Target, an ArnR1-like winged helix-turn-helix domain-containing protein from Nitrososphaera: MKNRSRMDIASAMLEIAQGGAIKTRIMYSAFISFPQLKEYLEILVDRGMLEYAPKEGVYRTTESGRRFLKTYKEVGQTLYPKESKITKITATTTTTTAAGLH

Starting antibody Fv: VH: EVQLVESGGGLVQPGGSLRLSCAASGFTFSNHKMNWVRQAPGKGLEWVGEILNLFDDYTTHYAESVKGRFTISRDDSKNSLYLQMNSLKTEDTAVYYCAREPIVKQGGGWSYTTFDPWGQGTTVTVSS VL: DIVMTQTPLSLSVTPGQPASISCKSSQSLLQFLGYNKLNWVLQKPGQSPQRLIYEVSNRASGVPDRFSGSGSGTDFTLKISRVEAEDVGVYYCMQMLKGKTFGQGTKLEIK

This is the structural model for those sequences.
Amino acid sequence: MKNRSRMDIASAMLEIAQGGAIKTRIMYSAFISFPQLKEYLEILVDRGMLEYAPKEGVYRTTESGRRFLKTYKEVGQTLYPKESKITKITATTTTTTAAGLH
Amino acid sequence: EVQLVESGGGLVQPGGSLRLSCAASGFTFSNHKMNWVRQAPGKGLEWVGEILNLFDDYTTHYAESVKGRFTISRDDSKNSLYLQMNSLKTEDTAVYYCAREPIVKQGGGWSYTTFDPWGQGTTVTVSS
Amino acid sequence: DIVMTQTPLSLSVTPGQPASISCKSSQSLLQFLGYNKLNWVLQKPGQSPQRLIYEVSNRASGVPDRFSGSGSGTDFTLKISRVEAEDVGVYYCMQMLKGKTFGQGTKLEIK
Repeated sequence: MKNRSRMDIASAMLEIAQGGAIKTRIMYSAFISFPQLKEYLEILVDRGMLEYAPKEGVYRTTESGRRFLKTYKEVGQTLYPKESKITKITATTTTTTAAGLH
Repeated sequence: EVQLVESGGGLVQPGGSLRLSCAASGFTFSNHKMNWVRQAPGKGLEWVGEILNLFDDYTTHYAESVKGRFTISRDDSKNSLYLQMNSLKTEDTAVYYCAREPIVKQGGGWSYTTFDPWGQGTTVTVSS
Repeated sequence: DIVMTQTPLSLSVTPGQPASISCKSSQSLLQFLGYNKLNWVLQKPGQSPQRLIYEVSNRASGVPDRFSGSGSGTDFTLKISRVEAEDVGVYYCMQMLKGKTFGQGTKLEIK
């Protein structure tokens, strides 16, 4: 499994949580360990990119988080135009196999 | 008005124990990370530790100088923060402040910033 | 452990003159999302500490615009463009990247 950047992990978590997601769904769908989940949730909530909704028990991506996703995608397309869709599909397939170990 | 009021300070002998309280009002206490900071007489500020909120499972962290001797707890139903101090040493003599990490609106979401407010402090003296 | 070093430790300034305080960290305070976790705290004589500037350059509510912060990574500066008598006190930088650590403090006095 290739290492993703910290920004890639944060972006994946924000994408997953756009409609609201519980901790375990974020961990599983982003293919991260529980220690990584705990670290990144704290950072993203502290930065105001995620929020926790106590009544629903979910994390939800904020407007700030959605703006970050848009900006990060645009930078990636500018810097690595030939990596856009193919790299994304490959990383998802590889990480899906590893996620079976959670 | 956002307020933090510390209490429970006093004179205690080395090896003794003391429990400090911090009463919070004017904000949603359960949403905030809380901190203890101390200041020895004539010295600068020293972070003692923190307790996170429910969303981070009330995780605590401590400075090395107090680890194993001090315990931070909170009771969100009473808007209260506590510091249990055991095995006290003379170097623990200080004014103890509680401090909130506020949540502010940034770019359509909430984020934590630096400590605000700070309480008025409560004095702990560890002396024979 | 991240060590915070302030210079100078004491500063005596004529009213109306500028003041500058340096804060250096032993490690970069730049979080991977692009934010430096460096704050400034003021303790006026006989008072509890109060927030002054957060995340390098953002003034807290009620802080006059003569206070400004700058820097990135390991080197940070607090500037007061025109010192006033009410500005006396001890200024601390504080990192919030890994735990929390204060600098030693810089005592500002009026000459």

The site centers on a target helix carrying Leu41, Glu42, Ile43, Val45, Asp46 and Arg47, with Tyr52 and Tyr59 on nearby strands. Antibody residues are labeled heavy or light and numbered sequentially along each chain. All structures and binding effects here are computed, not measured. Each mutant is compared with the template it is built on, meaning the best design so far.

The first mutant has aspartate in place of light Gln31, a CDR-L1 residue resting against target Ile43. Once it is introduced, the antibody becomes a weaker predicted binder. No reliable pose emerges, but a charge may be unwelcome beside that hydrophobic side chain.

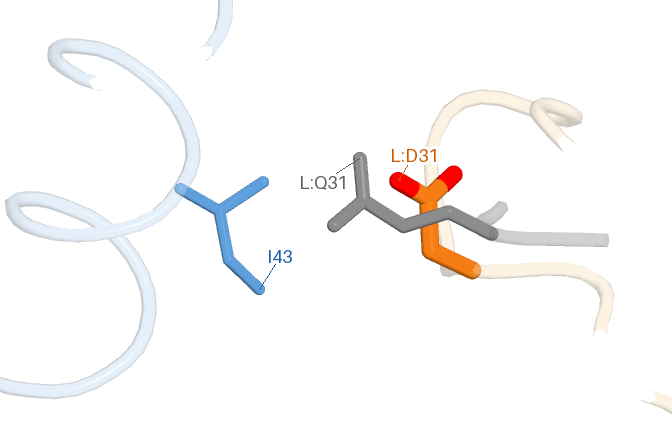
Aspartate in place of light Gln31 near target Ile43, with the old side chain gray, the new one orange and target residues blue. These views use one predicted model apiece and draw its polar contacts as dashes; the text goes by what most predictions agree on, which may be fewer bonds.

Next is lysine in place of heavy Asp56, which grazes target Glu42 from CDR-H2. The replacement compromises predicted affinity and leaves the pose uncertain. Offering the glutamate an opposite charge is apparently not enough at this position.

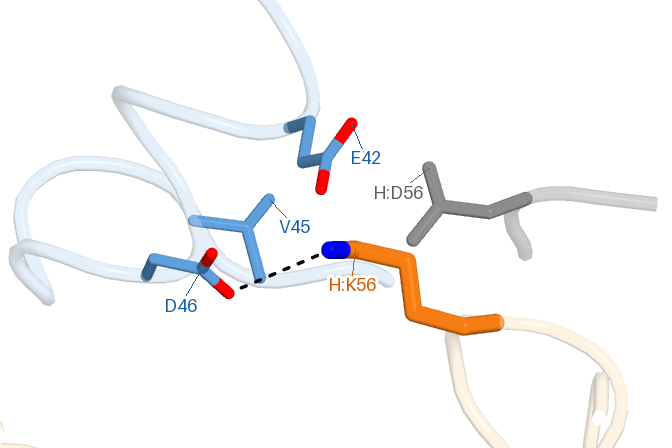
Lysine in place of heavy Asp56, with target Glu42, Val45 and Asp46.

Heavy Phe55, in the same loop, lies against target Tyr52 and Pro54, and its backbone hydrogen-bonds to target Tyr59. When it comes to aspartate in its place, modeled binding gets worse. There is no dependable pose to inspect, though burying a carboxylate against these rings would plausibly be costly.

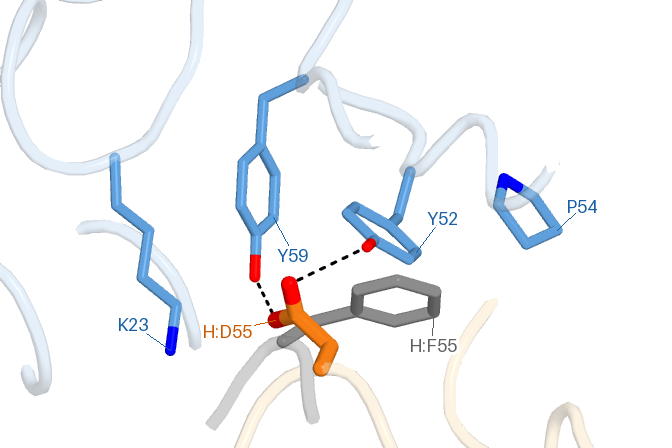
Aspartate in place of heavy Phe55, with target Lys23, Tyr52, Pro54 and Tyr59.

Here we examine leucine in place of heavy Asp56, the residue that brushes target Glu42. Predicted binding is greatly enhanced, and this mutant becomes the template. The leucine nestles against target Leu41, Glu42 and Val45. The pose shifts, bringing heavy Leu52 onto target Glu42 and taking heavy Phe55 off target Pro54. The spot seems to reward hydrophobic packing, which would explain why leucine beats both aspartate and lysine.

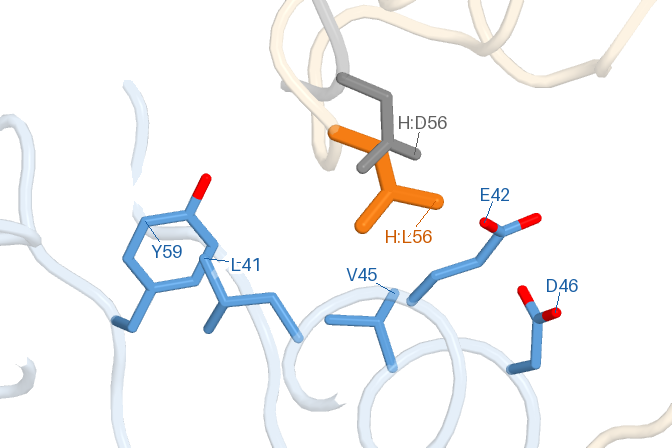
Leucine in place of heavy Asp56, with target Leu41, Glu42, Val45, Asp46 and Tyr59.

In CDR-H3, heavy Tyr112 leans on target Asp46. Carrying leucine in its place, the antibody is expected to bind about as well as the template, which is kept. The leucine only skims target Asp46 and Arg47, suggesting that the ring's packing adds little here.

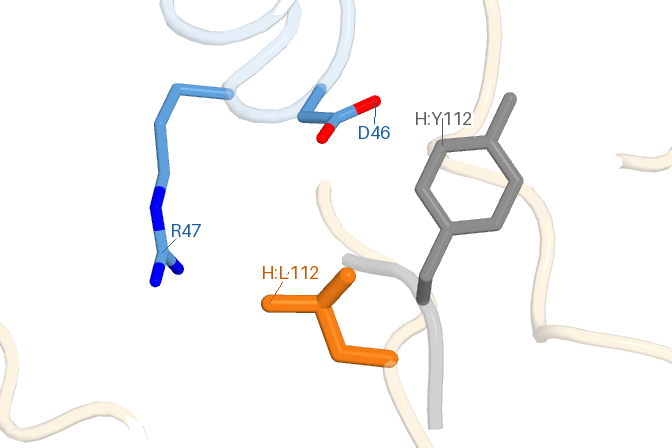
Leucine in place of heavy Tyr112, with target Asp46 and Arg47.

The next mutant pairs tyrosine in place of heavy Leu54, which contacts target Tyr52, with lysine in place of light Tyr35, which contacts target Arg47. The prediction: binding deteriorates versus the template. Both new residues keep those partners, but the lysine puts a positive charge beside the arginine. Light Gln31 and Leu33 lose target Ile43 and light Phe32 loses target Tyr40, although light Leu33 gains a backbone hydrogen bond to target Arg47. Repulsion may be unsettling CDR-L1, but neither replacement is tested alone.

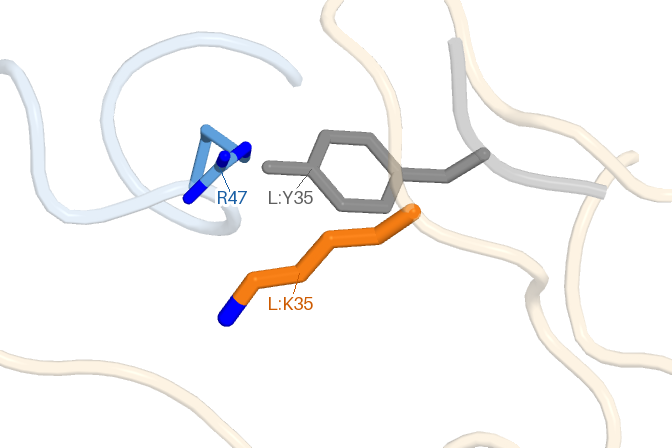
Lysine in place of light Tyr35, with target Arg47.

Light Lys37, also in CDR-L1, holds its own positive charge near target Arg47. Once tryptophan takes its place, the antibody becomes a far weaker predicted binder. The ring meets target Asp46 and Arg47, but the pose moves and light Leu33 loses its contact with that arginine. Accommodating the bulk may cost more than relieving the repulsion saves.

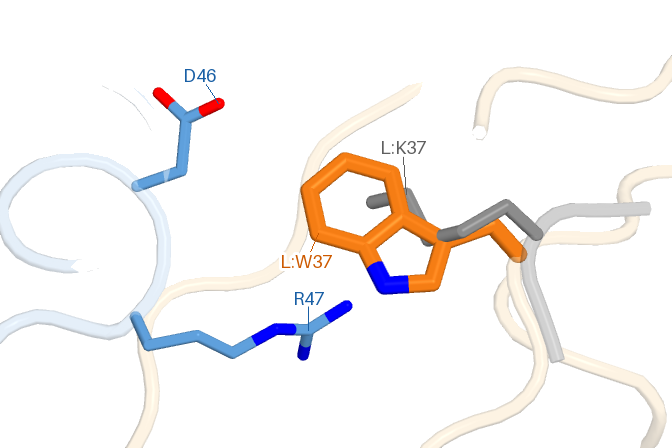
Tryptophan in place of light Lys37, with target Asp46 and Arg47.

Now take leucine in place of heavy His32, a CDR-H1 residue with no consistent target contact, plus tyrosine in place of light Gln31, which sits against target Ile43. The pair severely compromises computed affinity. With no trustworthy pose, contacts cannot explain the loss or assign it to either replacement.

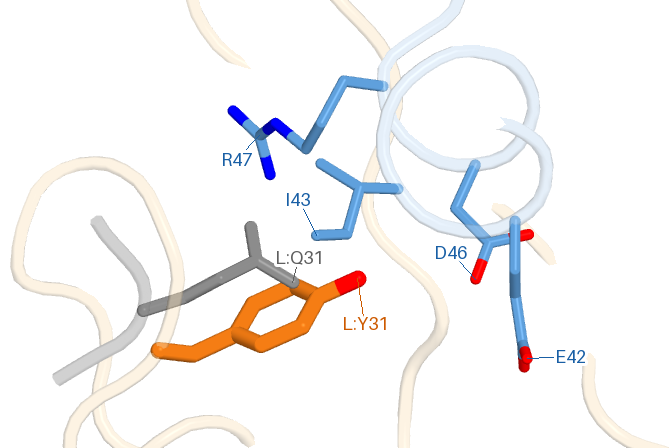
Tyrosine in place of light Gln31, with target Glu42, Ile43, Asp46 and Arg47.

Heavy Trp110 in CDR-H3 lightly brushes target Asp46, Arg47 and Gly48, while light Lys100 in CDR-L3 has no lasting contact. With phenylalanine in place of the former and tyrosine in place of the latter, predicted binding gets worse. The pose shifts, and neither new ring settles on the target. These sparse contacts offer little explanation, so the effect may be indirect.

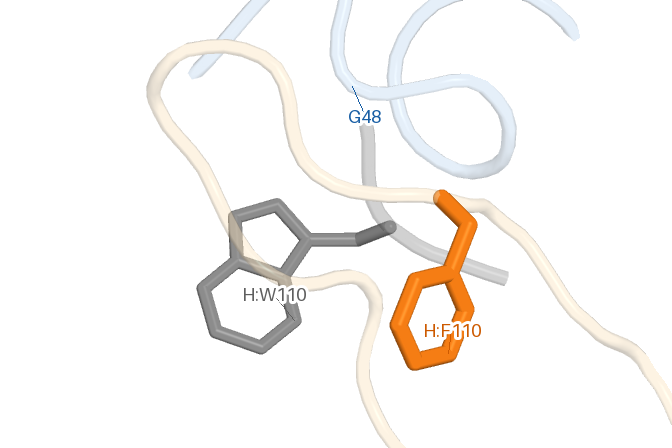
Phenylalanine in place of heavy Trp110, with target Gly48.

Consider aspartate in place of heavy Glu50, a CDR-H2 acid close to the like-charged target Glu42. Modeled binding is essentially unaffected, and the template stays. The shorter side chain no longer reliably reaches the target, so that repulsion is probably minor.

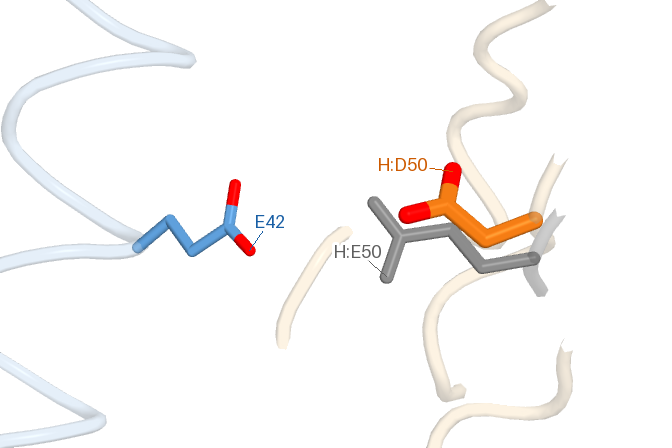
Aspartate in place of heavy Glu50, with target Glu42.

Heavy Lys33 in CDR-H1 forms salt bridges with target Glu42 and Asp46. Carrying asparagine in its place, the antibody is expected to be a much weaker binder than the template. No convincing pose is found. A short, neutral side chain cannot make either salt bridge, which is the likely cause.

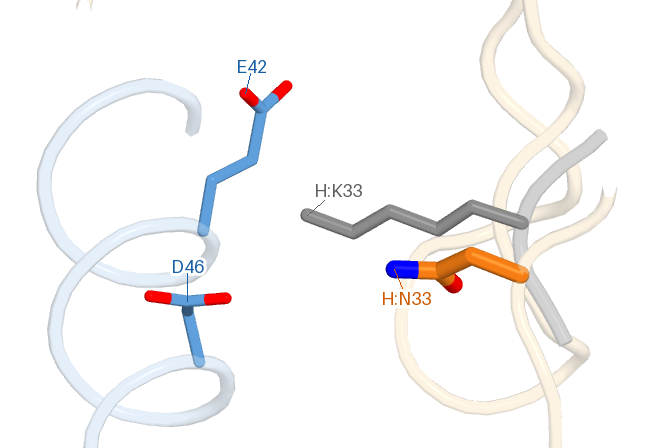
Asparagine in place of heavy Lys33, with target Glu42 and Asp46.

Another mutant has leucine in place of both heavy Tyr112, which rests on target Asp46, and light Lys37, near target Arg47. The computed result: binding deteriorates sharply, with no reliable pose. Since the heavy replacement alone is about neutral, suspicion falls on the light one or on the combination. Both mutants lacking light Lys37 fare badly, hinting that it has a role its target contacts do not reveal.

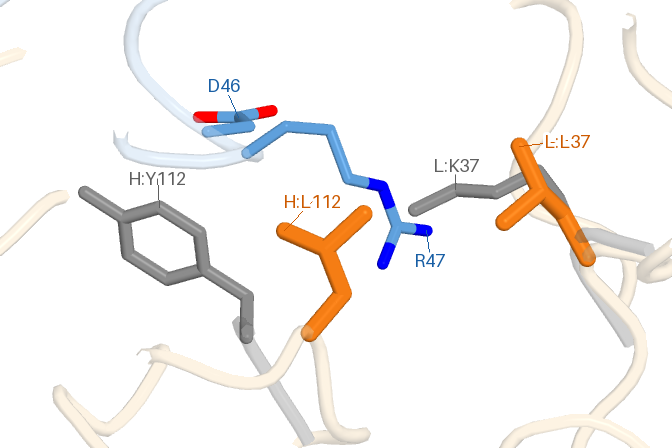
Leucine in place of heavy Tyr112 and light Lys37, laid onto the template's pose, with target Asp46 and Arg47.

In the current template, heavy Phe55 touches target Val45 and Tyr52, with its backbone bonded to target Tyr59. When it comes to alanine in its place, predicted binding gets better, and this mutant becomes the template. The pose shifts, while the Tyr52 contact and the backbone hydrogen bond survive. A small nonpolar residue may let the loop seat more comfortably without the charge that aspartate brings, though aspartate is tested only on the starting design.

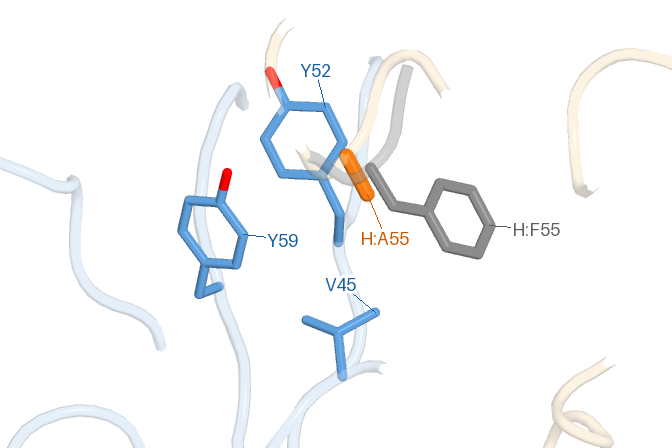
Alanine in place of heavy Phe55, with target Val45, Tyr52 and Tyr59.

Here we examine phenylalanine in place of heavy Asp57, which salt-bridges target Lys23, together with leucine in place of heavy Tyr112, now lying against target Arg47. Predicted binding is enhanced, and both are carried forward. In a shifted pose, the phenylalanine sits among target Lys23, Phe34, Lys38 and Leu41, while the leucine just grazes target Asp46 and Arg47. The new packing plausibly outweighs the lost salt bridge. The leucine's neutral result on an earlier template fits that reading, but the phenylalanine is never tested alone.

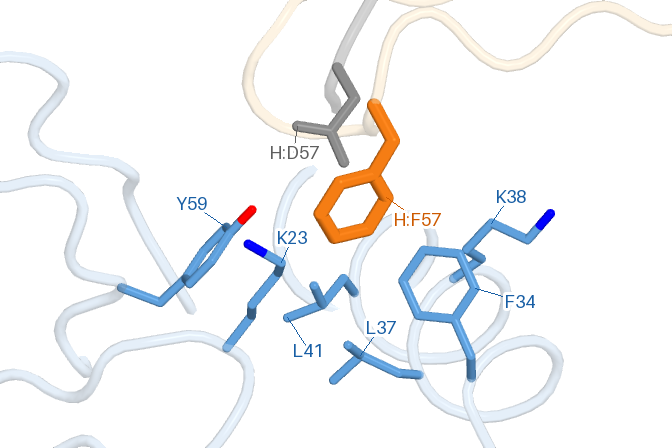
Phenylalanine in place of heavy Asp57, with target Lys23, Phe34, Leu37, Lys38, Leu41 and Tyr59.

That mutant is the best overall and is predicted to bind far better than the start. It carries heavy Ala55, Leu56, Phe57 and Leu112, and its interface is modeled with confidence.

Final sequence: VH: EVQLVESGGGLVQPGGSLRLSCAASGFTFSNHKMNWVRQAPGKGLEWVGEILNLALFYTTHYAESVKGRFTISRDDSKNSLYLQMNSLKTEDTAVYYCAREPIVKQGGGWSLTTFDPWGQGTTVTVSS VL: DIVMTQTPLSLSVTPGQPASISCKSSQSLLQFLGYNKLNWVLQKPGQSPQRLIYEVSNRASGVPDRFSGSGSGTDFTLKISRVEAEDVGVYYCMQMLKGKTFGQGTKLEIK

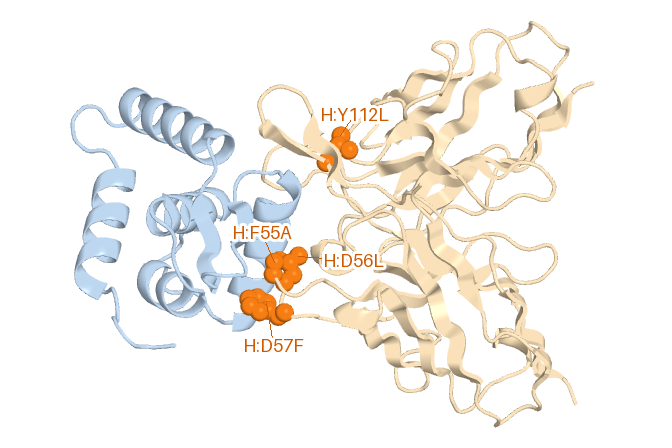
The whole final complex, with the target pale blue, the antibody pale orange and side chains that differ from the start as orange spheres.

For this target, the predictions favor a nonpolar CDR-H2 tip: a small residue at heavy 55 beside target Tyr52, leucine at heavy 56 against target Leu41 and Glu42, and probably an aromatic at heavy 57 reaching target Phe34. They also favor keeping heavy Lys33 paired with target Glu42 and Asp46.

In the best model, light Gln31, Phe32 and Leu33 cover target Ile43, light Tyr35 and Glu55 engage target Arg47, and heavy Ser111 hydrogen-bonds to the target backbone from Asp46 to Gly48, though most of these positions are never varied. Heavy 50 tolerates aspartate and heavy 112 tolerates leucine. The predictions argue against aspartate at light 31 or heavy 55, either charge at heavy 56, hydrophobic replacements for light Lys37, and possibly another positive charge beside target Arg47.